Mutating a minibinder against the bacterial ribonuclease P protein

The surface covered by the binder, on the protein component of bacterial ribonuclease P, consisted of the target's N-terminal segment and an arginine-rich helix. A 64-residue helical minibinder with many acidic side chains lay across both. All structures and changes in binding described here were computed, and none was measured.

Target sequence: MRFRPEQHLRRQDEIRVVRTEGRRFDARSFTAWWRPIPADPVTPRSLPRACVIASTAAVGNAVHRNRAKRRLRELFRAHQKQLPAQCDYLLIARAAMTQRPFPELEKNFLAACTQISAAVAKLPHG

Starting binder: QEEENENALISAEELLLLNEIYDAFYEAGEENVGDEDWEDFEDVIYAWDAILERLENALEAAAQ

Predicted starting complex, target first:
Amino acid sequence: MRFRPEQHLRRQDEIRVVRTEGRRFDARSFTAWWRPIPADPVTPRSLPRACVIASTAAVGNAVHRNRAKRRLRELFRAHQKQLPAQCDYLLIARAAMTQRPFPELEKNFLAACTQISAAVAKLPHG
Amino acid sequence: QEEENENALISAEELLLLNEIYDAFYEAGEENVGDEDWEDFEDVIYAWDAILERLENALEAAAQ
């Protein structure tokens, strides 16, 4: 799977809306903010969008930040089909992203996919 | 000043610089690489990722 350009959430106003209106899930090695996007029958969305974040305060210098972001991007690419496509996501690394074995991080990511999908399924149909 | 570990292919300072360059390269690609070139850009990123991880592990091992 690819992390295609249209899937990169980069506009600051869109990122802010996910933080202010989205819902939070603690995936242990990272925090997932997610926000359902209203359906648009003219331009329906088929792929989720994501922004991957690693701060100096949470993770460390560029070596650590890039390791965390690299691992989160890989997990998103590999498992994005398990995320609701009609949502925007902020994936915010914690120090564990650089410190724990990749299988543990994958387990955390898949748990997030399951919980977010369950939460989306419970939303009022509209 | 302590010598660099002779078993390492790269110093900690060099690895940090490569990661800073990688960060700038990725950001520029996200802004400028179009859909038709994206797979090639992403393949370069994957190759760079693999190299950085190998260098990170080697430097870590040499420090022990």
């Amino acid at each position: 799977m690819r992390f295609r350009p249209e899937q990169h959430l980069r506009r600051q106003d869109e990122i802010r809306v996910v933080r202010t209106e989205g819902r939070r899930f603690d995936a242990r090695s990272f925090t997932a903010w997610w926000r359902p996007i209203p359906a648009d029958p003219v331009t329906p969305r088929s792929l989720p969008r994501a922004c991957v974040i690693a701060s100096t305060a949470a993770v460390g210098n560029a070596v650590h930040r890039n390791r965390a972001k690299r691992r989160l991007r890989e997990l998103f690419r590999a498992h994005q089909k398990q995320l609701p496509a009609q949502c925007d996501y902020l994936l915010i690394a914690r120090a564990a992203m650089t410190q724990r074995p990749f299988p543990e991080l994958e387990k955390n990511f898949l748990a997030a996919c399951t919980q977010i999908s369950a939460a989306v399924a419970k939303l009022p149909h509209g | 000043q302590e010598e660099e570990n002779e078993n390492a292919l790269i110093s900690a300072e060099e690895l940090l610089l490569l990661n800073e360059i990688y960060d700038a390269f990725y950001e520029a690609g996200e802004e400028n690489v179009g859909d038709e070139d994206w797979e090639d850009f992403e393949d370069v990123i994957y190759a760079w990722d693999a190299i950085l991880e190998r260098l990170e592990n080697a430097l870590e091992a040499a420090a022990q």

The binder's second helix ran from the target's Val63 and Asn66 toward its His8 and Arg10. The third helix met the target's Arg2 to Pro5 at one end and its Arg67 and Arg70 at the other. Each step mutated the template, meaning the best binder so far, and was compared with it.

Step 1 combined L15Y and E31D. The binder's Leu15 rested on the target's Val63, while Glu31 only grazed the target's Arg10. Predicted binding was essentially unchanged, and the template stayed. Tyr15 still lay on Val63 and Asp31 formed a salt bridge with Arg10, but gains may have been offset by losses elsewhere, including the bridge from the binder's Glu56 to the target's Arg70.

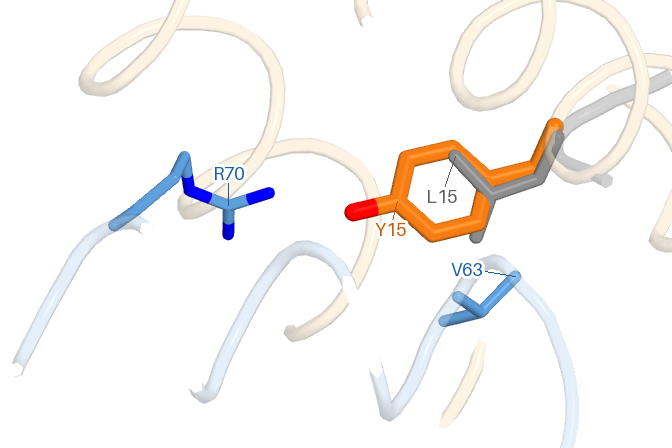
L15Y near the target's Val63 and Arg70, with the old side chain in gray, the new one in orange and target residues in blue. Dashes in these pictures mark polar contacts in a single prediction; only those that persist from model to model count as bonds in the text.

Step 2 made L55A and N57E in the third helix. Leu55 had no steady target contact, and Asn57 just brushed the target's Arg67. The calculation was indifferent to the pair, which was not kept. Neither new residue held a contact, so the added acid apparently found no partner.

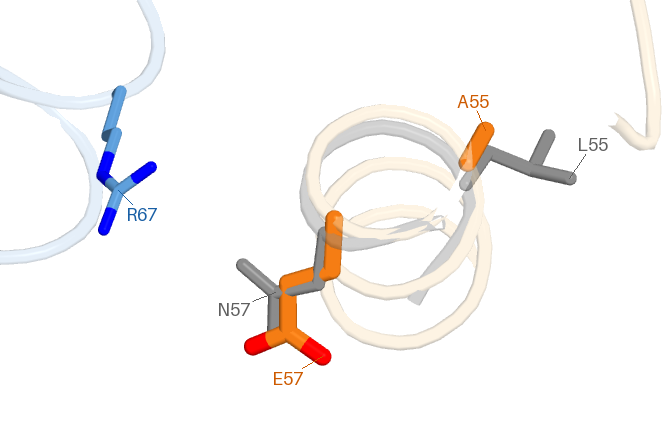
N57E and L55A, with the target's Arg67.

In step 3, E39S and E53D altered two of the binder's glutamates. Glu39 engaged the target's Arg2 and Arg4, and Glu53 bridged to its Arg67 and Arg70. The variant was predicted to bind far worse and was dropped. It could not be placed reliably on the target. Serine lacks the charge and aspartate has less reach, so either could have weakened an arginine pairing.

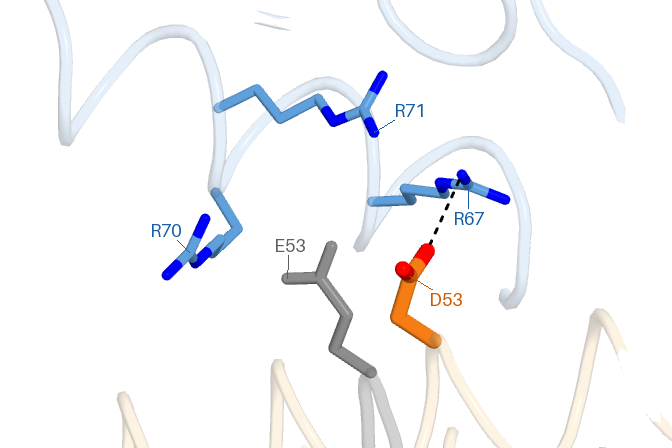
E53D beside the target's Arg67, Arg70 and Arg71.

Step 4 paired E20Q, at a residue that skimmed the target's Ala62, with D49Y, at one that lay against its Arg70. This combination underperformed in silico and was set aside. No dependable binding geometry emerged. Two negative charges were lost against a basic surface, and tyrosine may also have crowded Arg70.

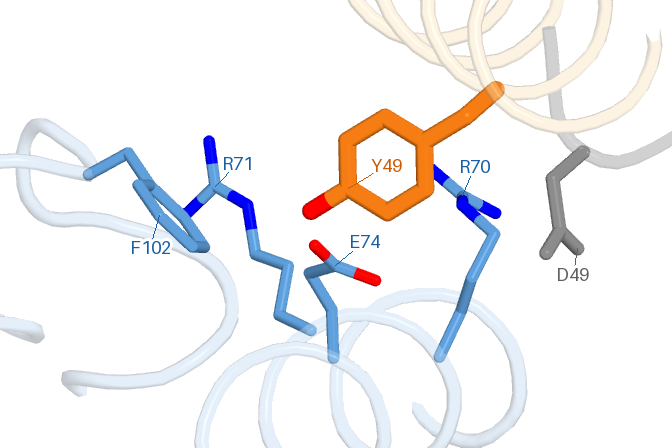
D49Y among the target's Arg70, Arg71, Glu74 and Phe102.

Step 5 introduced Y26W and E30D. The binder's Tyr26 contacted the target's His8 and hydrogen-bonded to its Arg73, while Glu30 bonded to His8 and, through backbone, to Arg10. The result was computed to be about neutral, leaving the template in place. Trp26 lay against Arg73 and the target's Phe3, and Asp30 kept both hydrogen bonds and added a salt bridge to Arg10. The new contacts seemed roughly to replace the old.

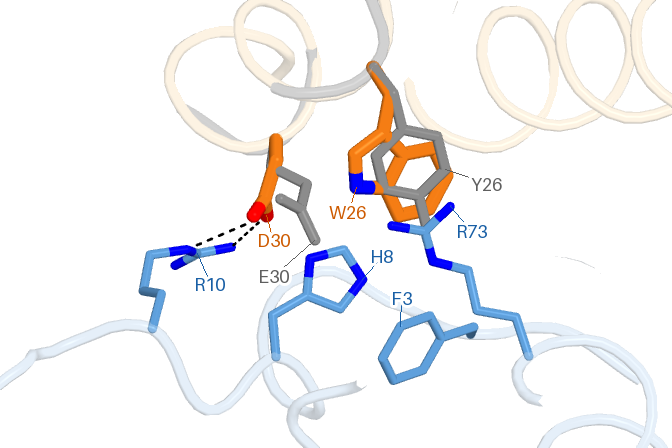
Y26W and E30D with the target's Phe3, His8, Arg10 and Arg73.

Step 6 was the single mutation D35R, at an aspartate that sat close to the like charge of the target's Glu6. It was predicted to stabilize the complex and became the template. Arg35 formed a salt bridge with Glu6, and the binder's Glu31 gained one with the target's Arg10. Relief of repulsion was a likely cause, since even a largely basic surface can have an acidic spot.

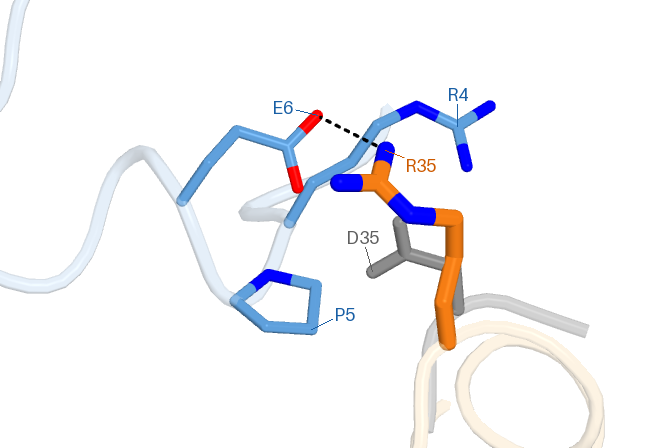
D35R near the target's Arg4, Pro5 and Glu6.

Step 7 joined E31D to D49G. Glu31 now bridged to the target's Arg10, and Asp49 lay on its Arg70. The calculation favored the pair, and both were carried forward. Asp31 kept its bridge, whereas Gly49 hardly reached Arg70. The binder's Tyr22 settled against that arginine and its Glu53 gained a bridge to the target's Arg71, though Tyr26 lost its hydrogen bond to Arg73. Removing a side chain may have let the neighbors fit more closely, but neither mutation was tested alone.

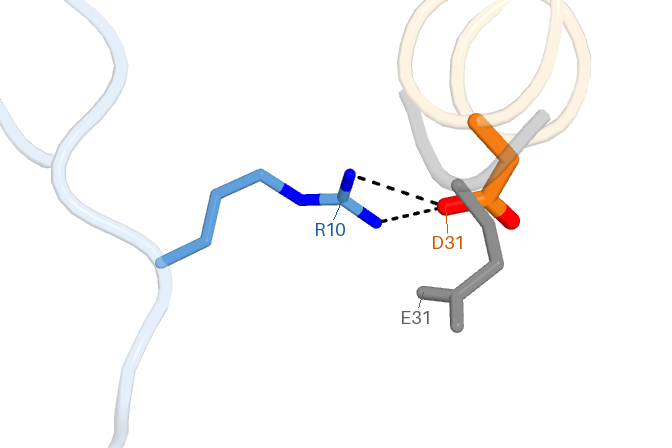
E31D beside the target's Arg10.

Step 8 tried E30D with E42Y. Glu30 engaged the target's His8 and Arg10, while Glu42 paired with its Arg2 and hydrogen-bonded to the backbone of its Phe3. The variant underperformed by a wide margin in silico and was discarded. Tyr42 lay on the target's Pro5 and His8 instead, Asp30 had no salt bridge, and the binder's Trp38 lost its own bond to Phe3. The bridges from binder positions 31 and 35 also disappeared. Because E30D had been tolerated in step 5, suspicion fell mainly on E42Y.

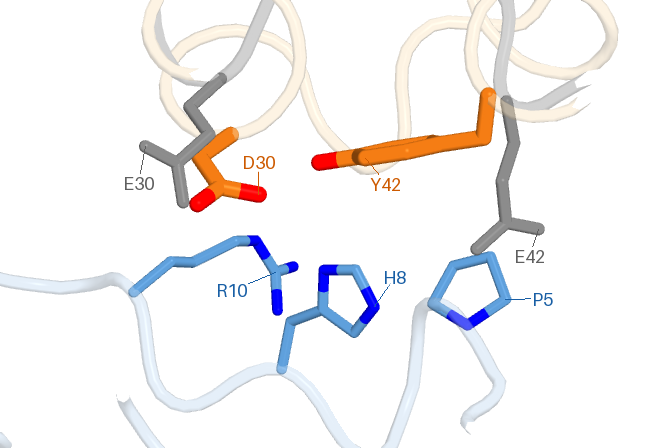
E30D and E42Y with the target's Pro5, His8 and Arg10, the old binder laid onto the new pose.

Step 9 made W38Y alone. The binder's Trp38 was nestled against the target's Arg4, Pro5 and His8 and hydrogen-bonded to the Phe3 backbone. The swap was computed to be strongly unfavorable and was not kept. Tyr38 touched only Pro5. A smaller ring with a differently placed donor apparently could not supply the indole's combination of packing and backbone bonding.

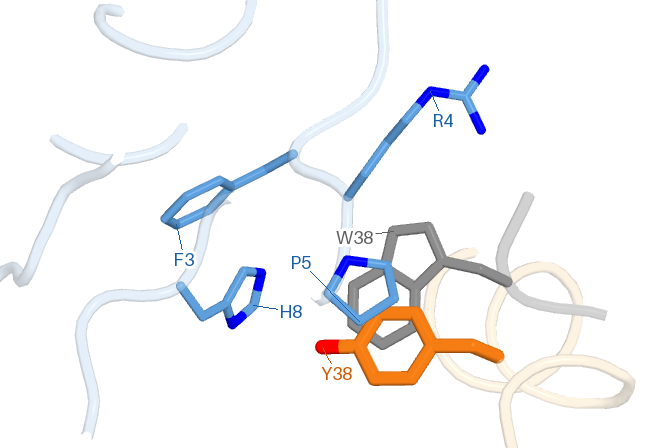
W38Y against the target's Phe3, Arg4, Pro5 and His8.

In step 10, R35D and E42A replaced the arginine paired with the target's Glu6 and the glutamate that held its Arg2 and Phe3. Binding was predicted to be much worse, so the template remained. The model gave no trustworthy arrangement of the two chains. Restoring an acid near Glu6 and removing the carboxylate at position 42 could both have contributed.

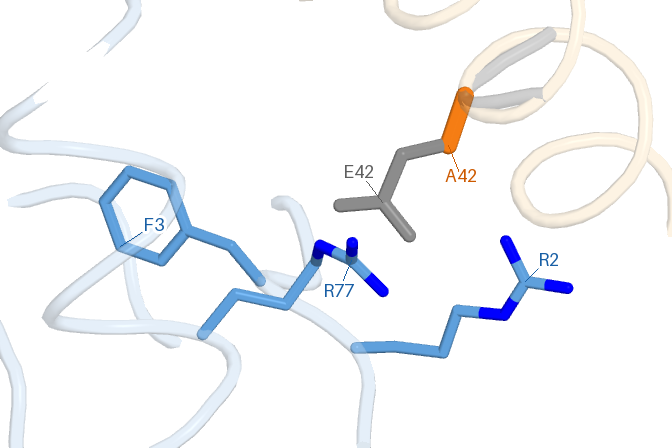
E42A with the target's Arg2, Phe3 and Arg77, the variant laid onto the template's pose.

Step 11, L16V, shortened a leucine that covered the target's Asn61, Ala62 and Val63. It made little difference in silico and was not adopted. Val16 touched only Val63, while the binder's Asn19 gained a hydrogen bond to the target's Arg70. The two lost contacts were perhaps minor, or were compensated.

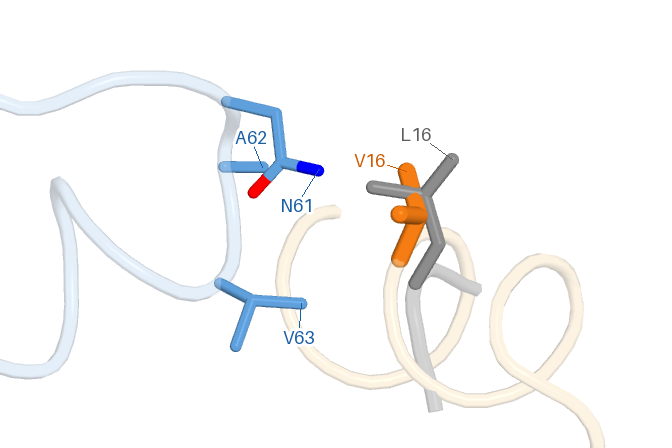
L16V beside the target's Asn61, Ala62 and Val63.

Step 12 combined Y26M and E56S. Tyr26 leaned on the target's His8 and Arg73, and Glu56 touched its Val63 and bridged to Arg67 and Arg70. The pair was predicted to destabilize the complex greatly and was dropped. With no credible pose to inspect, the loss of an aromatic ring and the loss of two salt bridges were both plausible causes.

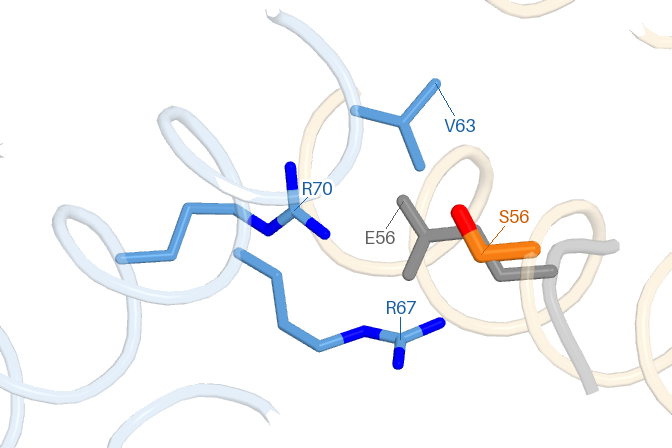
E56S near the target's Val63, Arg67 and Arg70.

Step 13 made E39K and E42Y. Both glutamates paired with the target's Arg2, and Glu39 also paired with its Arg4. The calculation heavily disfavored the variant, and the template was retained. The binder's position was left uncertain. Probably the two arginines had been deprived of acidic partners and confronted with another positive charge.

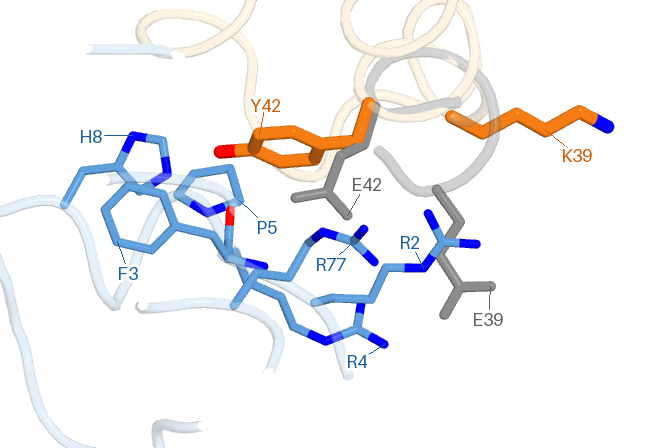
E42Y and E39K with the target's Arg2 to Pro5, His8 and Arg77, the variant laid onto the template's pose.

Step 14 applied W38M and E42D to the two binder residues that hydrogen-bonded to the target's Phe3 backbone. This variant was predicted to bind far worse and went no further. It had no well-defined pose. Methionine lacks the indole's donor, and aspartate may have been too short despite keeping the charge.

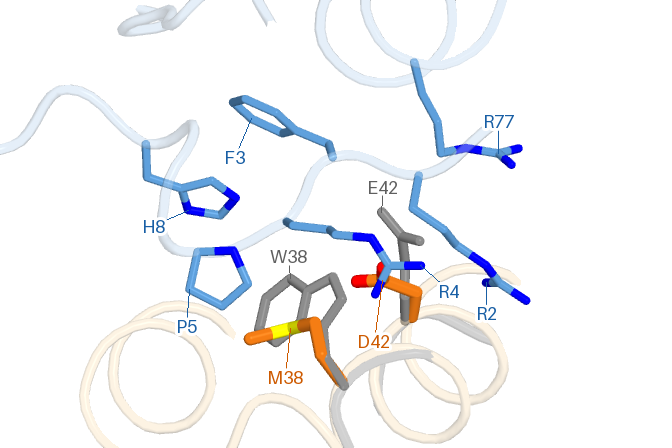
W38M and E42D with the target's Arg2 to Pro5, His8 and Arg77, the variant laid onto the template's pose.

Step 15 paired N19S with R35H. Asn19 lay against the target's Ala62 and Val63 and hydrogen-bonded to its Asn66, while Arg35 bridged to its Glu6. The variant outperformed the template in silico and replaced it. Ser19 rested on Val63 and Asn66 and kept a backbone hydrogen bond to the latter. The binder's Asp23 gained a bond to Asn66 and its Glu20 met Ala62, suggesting a closer fit around the small serine. His35 scarcely touched Glu6, so that bridge appeared dispensable, although the two mutations' effects could not be separated.

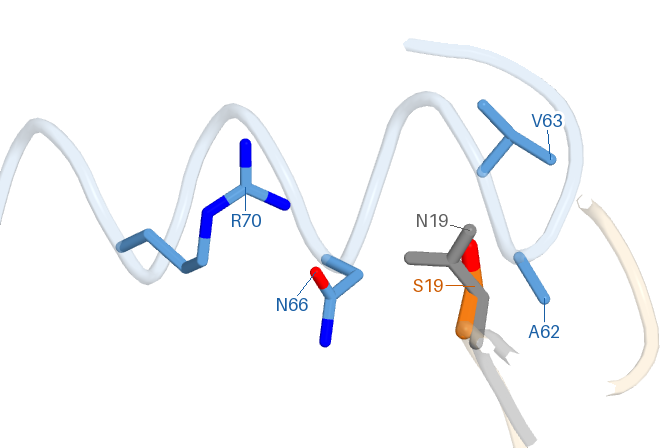
N19S among the target's Ala62, Val63, Asn66 and Arg70.

Step 16 tested W38Y on this template, where Trp38 still contacted the target's Arg4, Pro5 and His8 and bonded to its Phe3 backbone. The mutation was predicted to destabilize the complex severely and was rejected. Tyr38 touched Pro5 and hydrogen-bonded to His8 but, as in step 9, missed Phe3 and Arg4. The new bond evidently did not substitute for them.

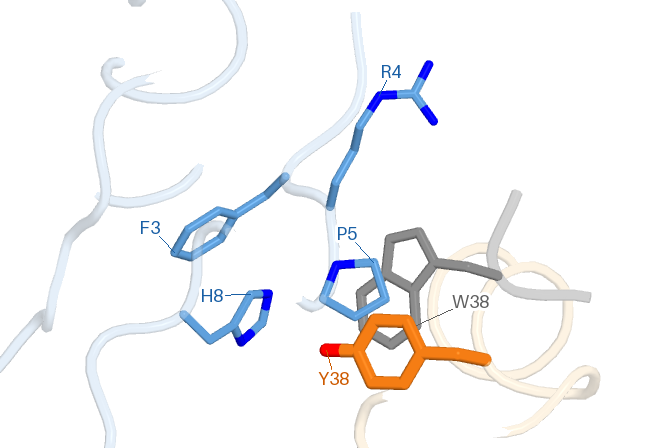
W38Y with the target's Phe3, Arg4, Pro5 and His8.

Step 17 combined E39K and L52V. Glu39 bridged to the target's Arg2 and Arg4, and Leu52 lay against its Arg70. The pair was computed to be highly unfavorable and was not kept. Lys39 retained a backbone hydrogen bond to Arg2 but set like charges side by side, and Val52 nearly lost touch with Arg70. The charge reversal seemed the likelier cause, though it was not isolated.

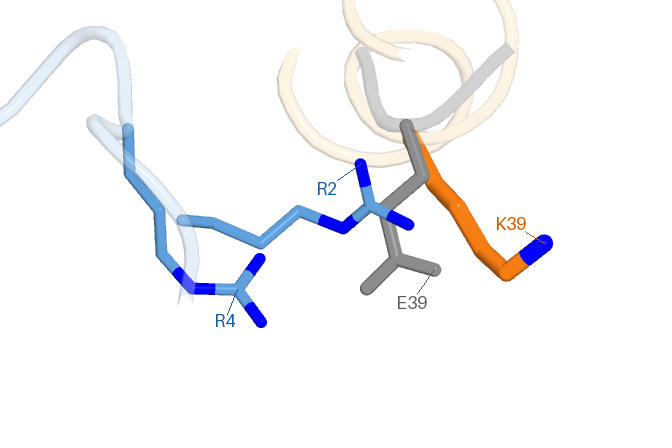
E39K beside the target's Arg2 and Arg4.

Step 18 made L15F and E20R, at residues resting on the target's Val63 and Ala62 respectively. The variant fell far below the template in silico and was discarded. Phe15 stayed on Val63, Arg20 only grazed Ala62, and the binder's Leu16 left the target's Asn61. These small shifts did not explain so large a drop, though adding positive charge near a basic surface may have mattered.

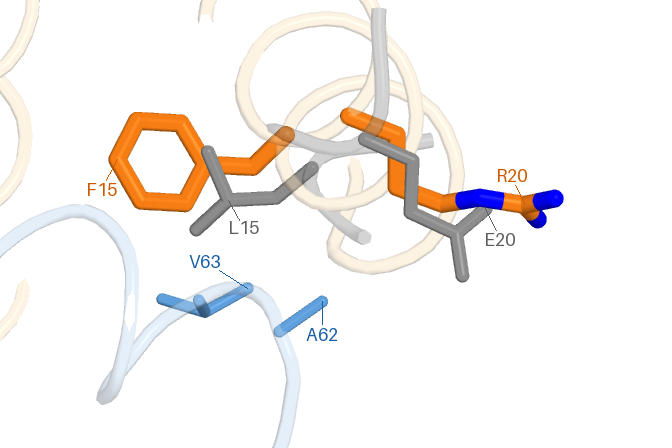
L15F and E20R with the target's Ala62 and Val63.

The best design was the template from step 15, which differed from the start by N19S, E31D, D35H and D49G. It was predicted to bind far better than the starting binder, with a confidently modelled interface.

Final binder: QEEENENALISAEELLLLSEIYDAFYEAGEDNVGHEDWEDFEDVIYAWGAILERLENALEAAAQ

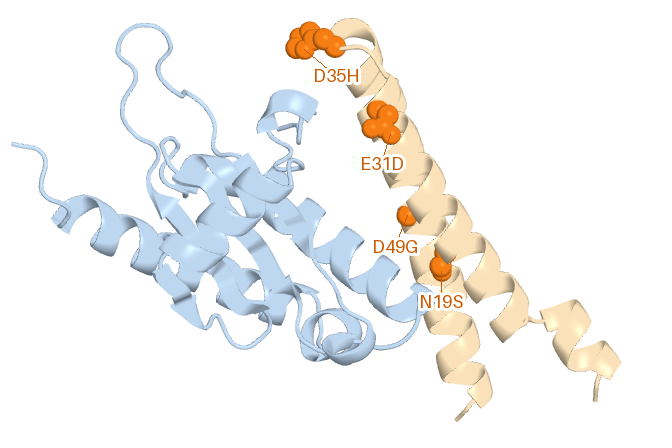
The final complex, with the target in pale blue, the binder in pale orange and side chains that differ from the start as orange spheres.

Overall, the predictions favored a binder that gripped the target's N-terminal segment and met its arginines with acids. The clearest preference was for tryptophan at binder position 38, bonded to the target's Phe3 backbone and lying against its Arg4, Pro5 and His8. Glutamates at binder positions 39 and 42 served the target's Arg2 and Arg4, and those at 53 and 56 served its Arg67 and Arg70. Every variant that replaced one of these four was predicted to bind far worse, though each carried a second mutation.

Elsewhere, the calculation accepted either acid at binder positions 30 and 31 near the target's Arg10, an aromatic ring at 26 against its Arg73, and hydrophobic packing from 15 and 16 on its Val63. Small residues at binder positions 19 and 49 appeared in favored pairs, and arginine or histidine suited position 35. The predictions argued against an acid facing the target's Glu6, a positive charge facing its Arg2, shortening or neutralizing the four glutamates, and replacing the binder's Trp38.